Designing a nanobody against an Mrr domain protein

The target is a Bacillaceae protein containing a type IV restriction endonuclease Mrr domain. The site spans helices, strands and loops, and mixes hydrophobic side chains with polar and charged ones.

Target sequence: MEELRQSSINQIDQMNGRQFEEYSSSLYESLGYHTEVTKESGDFGADLILKNNDETIIVQAKRYSNKVSIQAVQEIVAAKGFYSANHAWVVTNNYFTAPARKLADANDVLLLDRDLLIKLSAQVNRQNTQRPTKLEQSSL

Starting nanobody: QVQLQESGGGLVQAGGSLRLSCAVSGISADILVMYWYRQAPGKQRELVAIIIFERGTAYADSAKGRFTISRDNTKNTVYLQMDNLKPEDTAVYYCNAERNGRNYWGQGTQVTVSS

Here is the predicted structure of the unmutated complex.
């Protein structure tokens, strides 16, 4: 766990914004979502579209050296309306400001900060390293 | 306010099964990131399983292939189905939830697997 956690931190911190968006997409596919990475970031504030049978989740991925502010939450709220998505997420390699967290709660936005991202990445990496299985098989 | 209540623990023979439940009140469970942790006597608490929304799941190596996390949104409840239990699975199991910097813990339920 600690070794995988350390590796995930190092990988994430070295990525540019596009690499981070694609990394996040790969992570969510390993968790069982179908994902699309948009080529035109900033299209109404969504970078990723996650889908399963009955729901659409729009995601904005932010690779920042500083905490993510309310602007990212404002953007994904607008995107949620535009795409008629069921859920909206903002994902970062960093943390969120207190105002961003308050705005996200008020608008049903899930914030995946550095700690949660590392936690998810460590579990997914161990699954892929030990056994090439779909997440559905792992979640039996 | 928000409360998590575990149930379903108990004594079971090796090779047996148990289903743990985590009833959530005060918030819809489907907007939370939900976890199962466990802590054996004298050991550090360890992550067992994660569920994010309906289908985003991940497992610790010790749980893969034997444990399944799931949720039933009509009951606002998260489950841990534990199959092929081993004595080393003996621990207090904790339900944990987080959303946007807020964190909630249940009180724990004891699982004891006898050989």
């Amino acid at each position: 766990m600690e070794e995988l956690r350390q590796s995930s931190i190092n990988q994430i911190d070295q990525m540019n914004g596009r690499q981070f968006e694609e990394y996040s997409s790969s992570l969510y596919e390993s968790l069982g979502y179908h994902t699309e990475v948009t080529k035109e970031s900033g299209d109404f504030g969504a970078d990723l579209i996650l889908k399963n049978n009955d729901e659409t989740i729009i995601v904005q991925a932010k690779r920042y050296s500083n905490k993510v502010s309310i602007q990212a939450v404002q953007e994904i709220v607008a995107a949620k309306g535009f795409y008629s998505a069921n859920h909206a997420w903002v994902v970062t390699n960093n943390y969120f400001t207190a105002p961003a967290r308050k705005l996200a709660d008020a608008n049903d936005v899930l914030l995946l900060d550095r700690d949660l991202l590392i936690k998810l990445s460590a579990q997914v990496n161990r699954q892929n390293t030990q056994r090439p299985t779909k997440l559905e098989q792992s979640s039996l | 306010q928000v409360q998590l209540q575990e149930s379903g623990g108990g004594l079971v023979q090796a090779g047996g099964s148990l289903r743990l439940s985590c009833a959530v009140s005060g918030i819809s469970a489907d907007i939370l990131v939900m976890y199962w942790y466990r802590q054996a006597p004298g050991k550090q608490r360890e992550l067992v399983a994660i569920i994010i929304f309906e289908r985003g799941t991940a497992y610790a190596d010790s749980a893969k292939g034997r444990f399944t996390i799931s949720r039933d949104n009509t009951k606002n409840t998260v489950y841990l189905q534990m199959d092929n239990l081993k004595p080393e699975d003996t621990a207090v199991y904790y339900c944990n939830a987080e959303r946007n910097g807020r964190n909630y813990w249940g009180q724990g339920t004891q699982v004891t697997v006898s050989s």

Numbering runs sequentially along each chain, not by an antibody scheme. All structures and outcomes here are computed predictions, not laboratory measurements. Each round modifies the best design so far, and replacements carry forward only when the variant ranks better.

Round 1 changes isoleucine 31 to leucine and valine 33 to alanine in CDR1, and glycine 101 to serine in CDR3. The variant ranks worse. Ala33 keeps valine's contact with target Leu116 but loses Leu110, while binder Ser101 gains a hydrogen bond to target Asp113. Lost hydrophobic packing may be the cost, though no replacement is isolated.

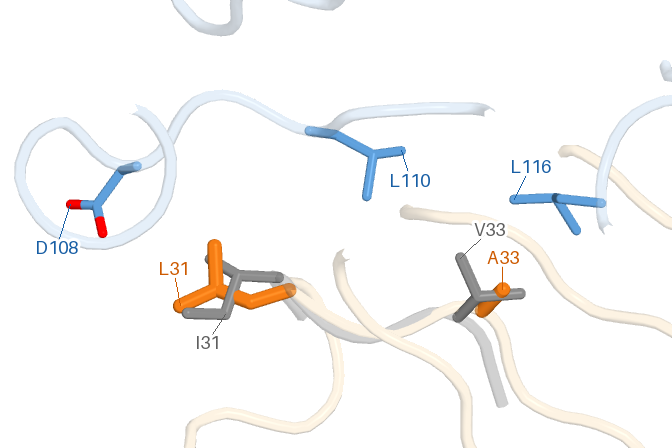
Valine 33 to alanine and isoleucine 31 to leucine (old side chains gray, new orange), with target Asp108, Leu110 and Leu116 in blue. In every panel, a dashed line is a polar contact in that particular model; the text counts only contacts that most of the models share.

Round 2, threonine 57 to isoleucine in CDR2, ranks about the same. A glancing contact with target Leu31 becomes a hydrogen bond between backbones, perhaps offset by binder Arg99 losing its bond to the target's Val109 backbone.

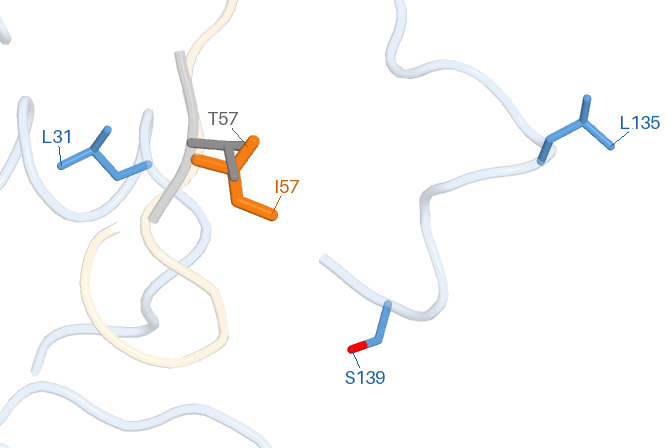
Threonine 57 to isoleucine, with target Leu31, Leu135 and Ser139.

In round 3, alanine 58 to threonine in CDR2 leaves the ranking essentially unchanged. Threonine still rests against target Gln123 and adds a hydrogen bond to Gln127, but binder Arg55 loses its packing against target Asn52.

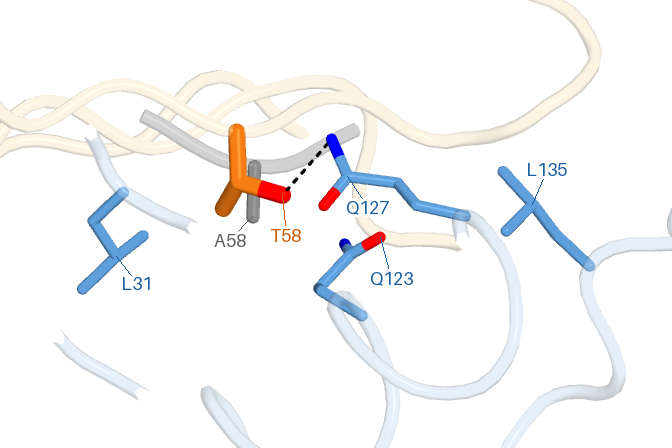
Alanine 58 to threonine, with target Gln123 and Gln127.

Round 4 combines tyrosine 35 to arginine in CDR1 with threonine 57 to serine and alanine 58 to serine in CDR2. It ranks far worse. The nanobody cannot be placed reliably, so its new contacts are unknown. The original tyrosine lies against target Lys119, where a second positive charge could be repelled.

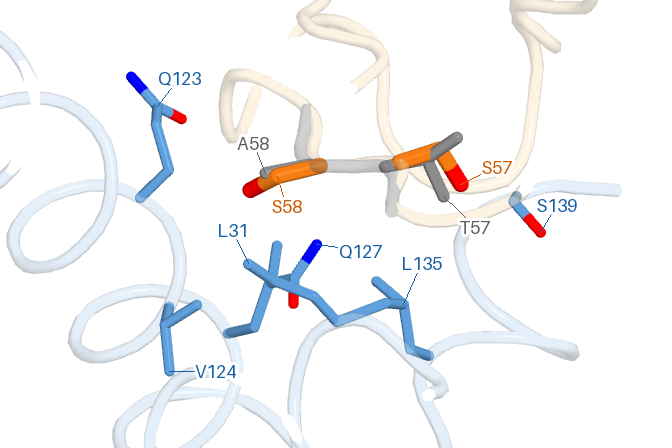
Threonine 57 and alanine 58 to serine, overlaid on the earlier pose, with target Leu31 and Gln123.

Round 5 takes arginine 55 to lysine in CDR2, and the ranking stays about level. Both long, positive side chains lie against target Asn52, which may make them interchangeable here.

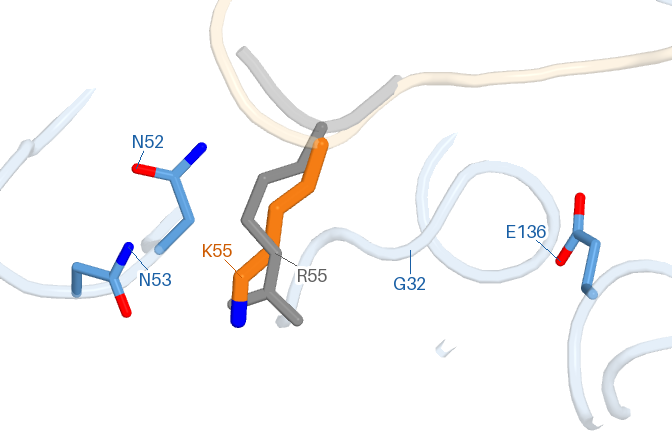
Arginine 55 to lysine, with target Asn52 and Asn53.

Round 6, isoleucine 31 to leucine alone, ranks better and becomes the best design so far. Isoleucine only grazes target Asp108 and Leu110, whereas leucine settles against Asp108, perhaps because it branches farther from the backbone. Binder Asp30 also gains contact with target His87. The setback in round 1 therefore probably involves the other replacements.

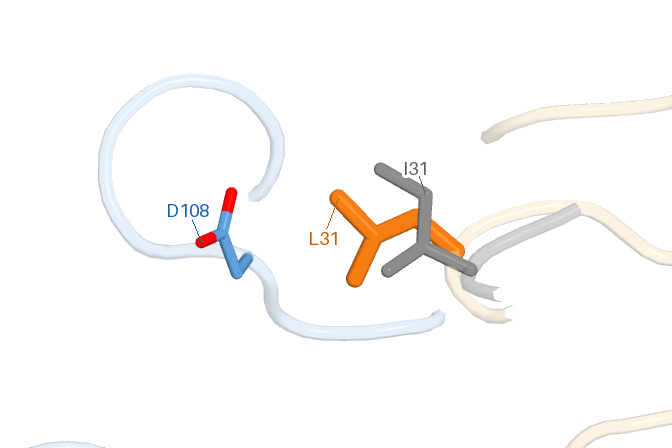
Isoleucine 31 to leucine, with target Asp108.

Round 7 changes isoleucine 52 to leucine, phenylalanine 53 to glutamine and threonine 57 to isoleucine, all in CDR2. The result ranks far better, and all three carry forward. Position 52 shifts its packing from target Leu31, Trp89 and Leu110 to Leu120. Where phenylalanine offers only nonpolar contact, glutamine hydrogen bonds to target His87 and Trp89, whose rings contain polar nitrogens. The backbones of binder Gln53 and Ile57 bond to target Tyr33 and Leu31, respectively. This network plausibly helps, but the credit belongs to the combination.

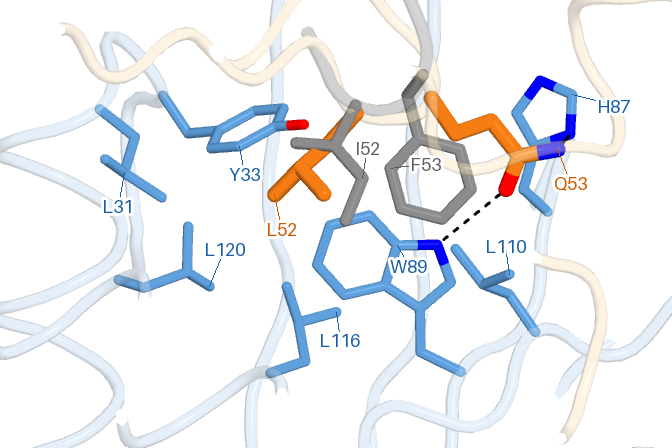
Phenylalanine 53 to glutamine and isoleucine 52 to leucine, with target His87, Trp89 and Leu120.

With glutamine 53 to isoleucine, round 8 ranks worse. The backbone bond to target Tyr33 and the packing against His87 survive, but a hydrocarbon side chain cannot hydrogen bond to His87 or Trp89. Those bonds appear to matter.

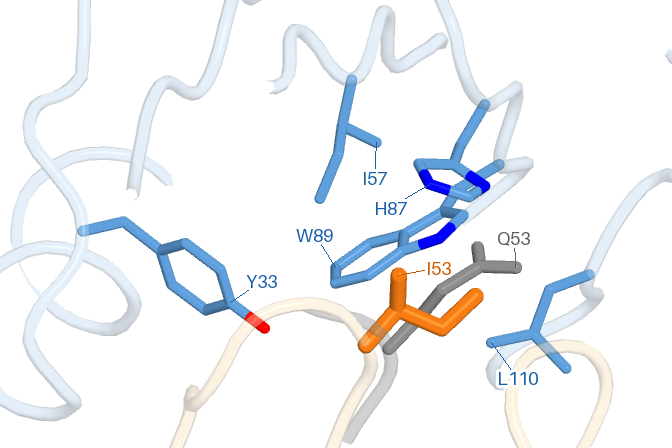
Glutamine 53 to isoleucine, with target Tyr33, His87 and Trp89.

Round 9, glutamine 53 to threonine, ranks worse. Threonine merely brushes target Trp89 and Leu110 and keeps none of glutamine's hydrogen bonds. Polarity without reach seems insufficient.

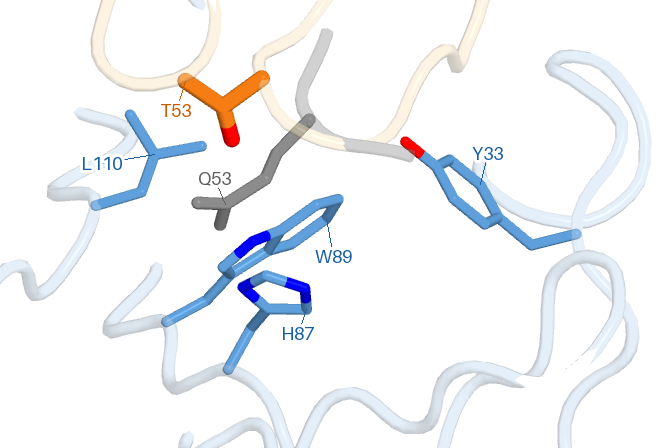
Glutamine 53 to threonine, with target His87, Trp89 and Leu110.

Round 10 changes glycine 56 to threonine and tyrosine 59 to proline in CDR2, and arginine 99 to methionine in CDR3. Together they rank worse. Positions 56 and 59 lose their backbone hydrogen bonds to target Tyr33 and Gln127, and uncharged methionine cannot keep arginine's salt bridges to target Asp105 and Asp108. Any of these losses could contribute.

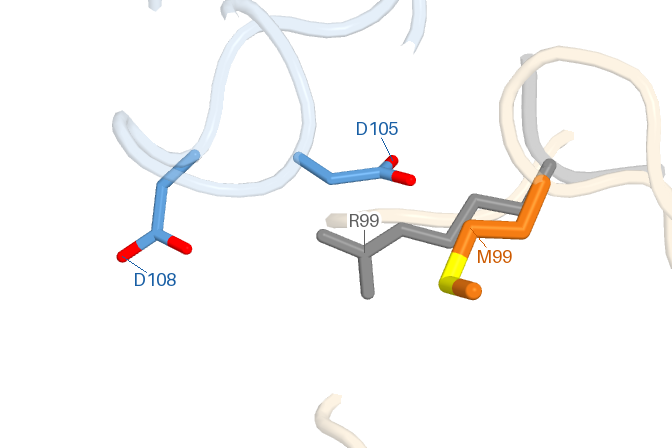
Arginine 99 to methionine, with target Asp105 and Asp108.

In round 11, glutamine 53 to serine ranks far worse. Serine hydrogen bonds to target Tyr33 but seems too short for His87 and Trp89. Neighbouring binder Glu54 also loses its bonds to target Asn52 and His87, suggesting that the disturbance spreads along the loop.

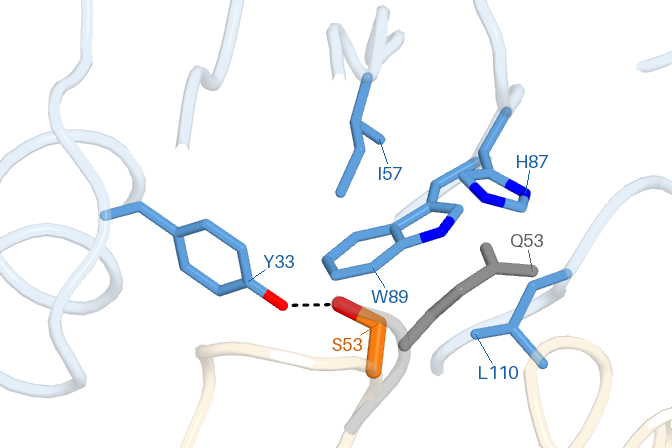
Glutamine 53 to serine, with target Tyr33, His87 and Trp89.

Round 12 takes arginine 99 to glycine, and the design ranks far worse. Glycine makes no lasting contact, so the salt bridges to target Asp105 and Asp108 vanish, and some CDR2 contacts go too. This single replacement suggests that the acidic patch favors a long, positive partner, although glycine's flexibility may add to the cost.

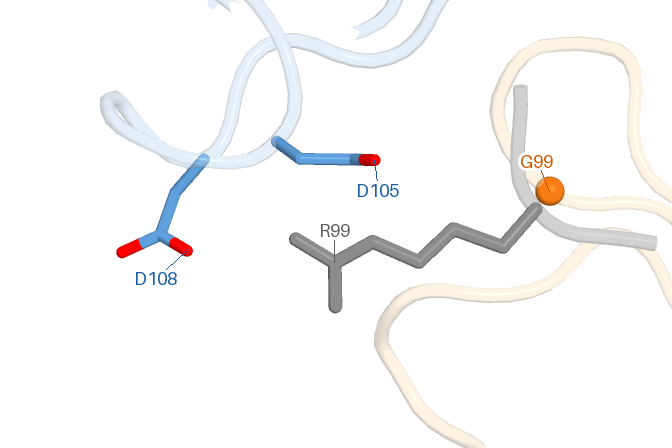
Arginine 99 to glycine, with target Asp105 and Asp108.

Round 13, glutamate 54 to glycine in CDR2, ranks better and is kept. Glutamate touches target Ile57 and hydrogen bonds to His87, but holds its negative charge near target Glu55. Glycine retains only the backbone bond to target Asn52, while binder Arg55 gains a salt bridge to Glu55. Better charge pairing probably outweighs the lost contacts, even though binder Asp30 now approaches that same glutamate.

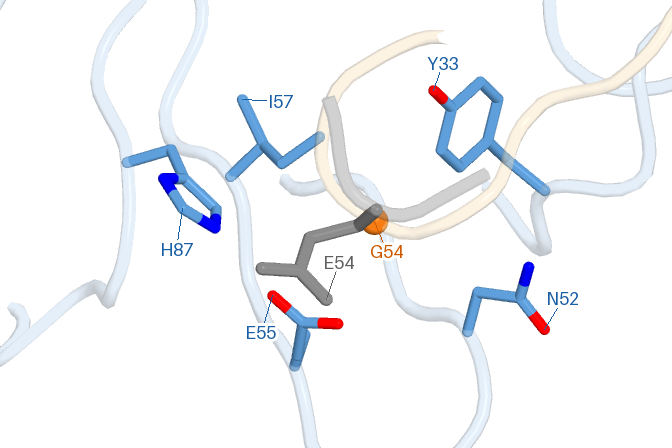
Glutamate 54 to glycine, with target Asn52, Glu55 and His87.

Round 14 changes leucine 31 to serine, glutamine 53 to phenylalanine and isoleucine 57 to threonine. This set ranks far worse. Binder Ser31 scarcely reaches target Asp108, and Phe53 lies against target His87 and Trp89 without hydrogen bonding to them. Thr57 preserves the backbone bond to target Leu31, making the other two replacements likelier causes.

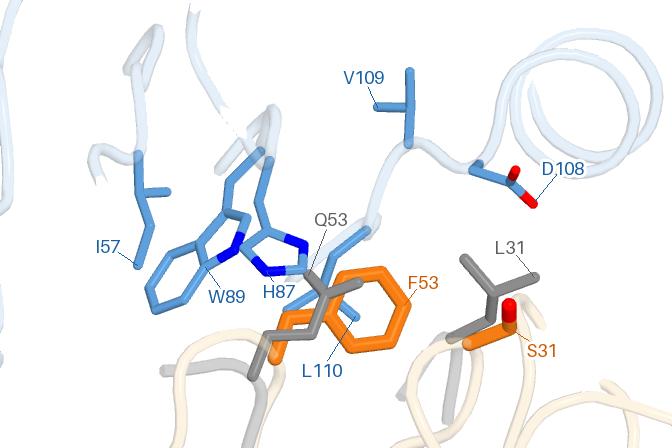
Glutamine 53 to phenylalanine and leucine 31 to serine, with target His87, Trp89 and Asp108.

Round 15 joins tyrosine 35 to histidine in CDR1 with isoleucine 50 to glutamate and leucine 52 to phenylalanine in CDR2. The variant ranks far worse, and its pose shifts. Histidine loses tyrosine's hydrogen bond and packing with target Lys119. Binder Glu50 trades contact with target Leu120 for a salt bridge to Lys119, and the bulkier Phe52 leaves target Leu31 and Trp89 for Leu116 and Lys119. The new charge pair apparently cannot repay the disrupted fit.

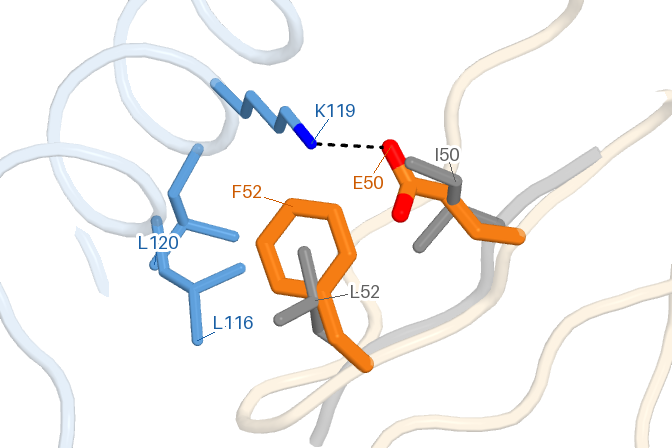
Leucine 52 to phenylalanine and isoleucine 50 to glutamate, with the old binder overlaid on the new pose beside target Leu116, Lys119 and Leu120.

The overall best design comes from round 13 and ranks far better than the start, with a confidently predicted interface. It carries Leu31, Leu52, Gln53, Gly54 and Ile57.

Final nanobody: QVQLQESGGGLVQAGGSLRLSCAVSGISADLLVMYWYRQAPGKQRELVAIILQGRGIAYADSAKGRFTISRDNTKNTVYLQMDNLKPEDTAVYYCNAERNGRNYWGQGTQVTVSS

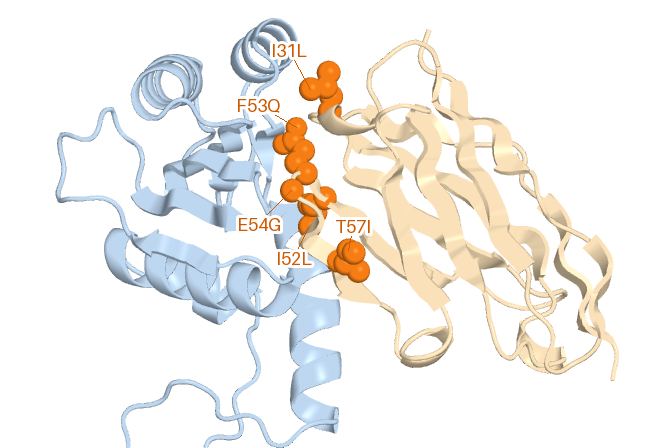
The final complex, with the target pale blue, the binder pale orange and the changed side chains as orange spheres.

The predictions favor glutamine at binder position 53, long and polar enough to bond with target His87 and Trp89, and arginine at 99, facing target Asp105 and Asp108. They also favor leucine at 31 and glycine at 54. With less direct evidence, they support aliphatic side chains at 33, 50 and 52 against the target's leucines, and tyrosine at 35 beside target Lys119. Binder positions 55, 57 and 58 tolerate the modest replacements tried singly on the starting design.

The predictions disfavor a short or nonpolar side chain at 53, loss of arginine at 99, and an acidic residue at 54 beside target Glu55. An added hydrogen bond or salt bridge need not help when existing contacts are lost in exchange.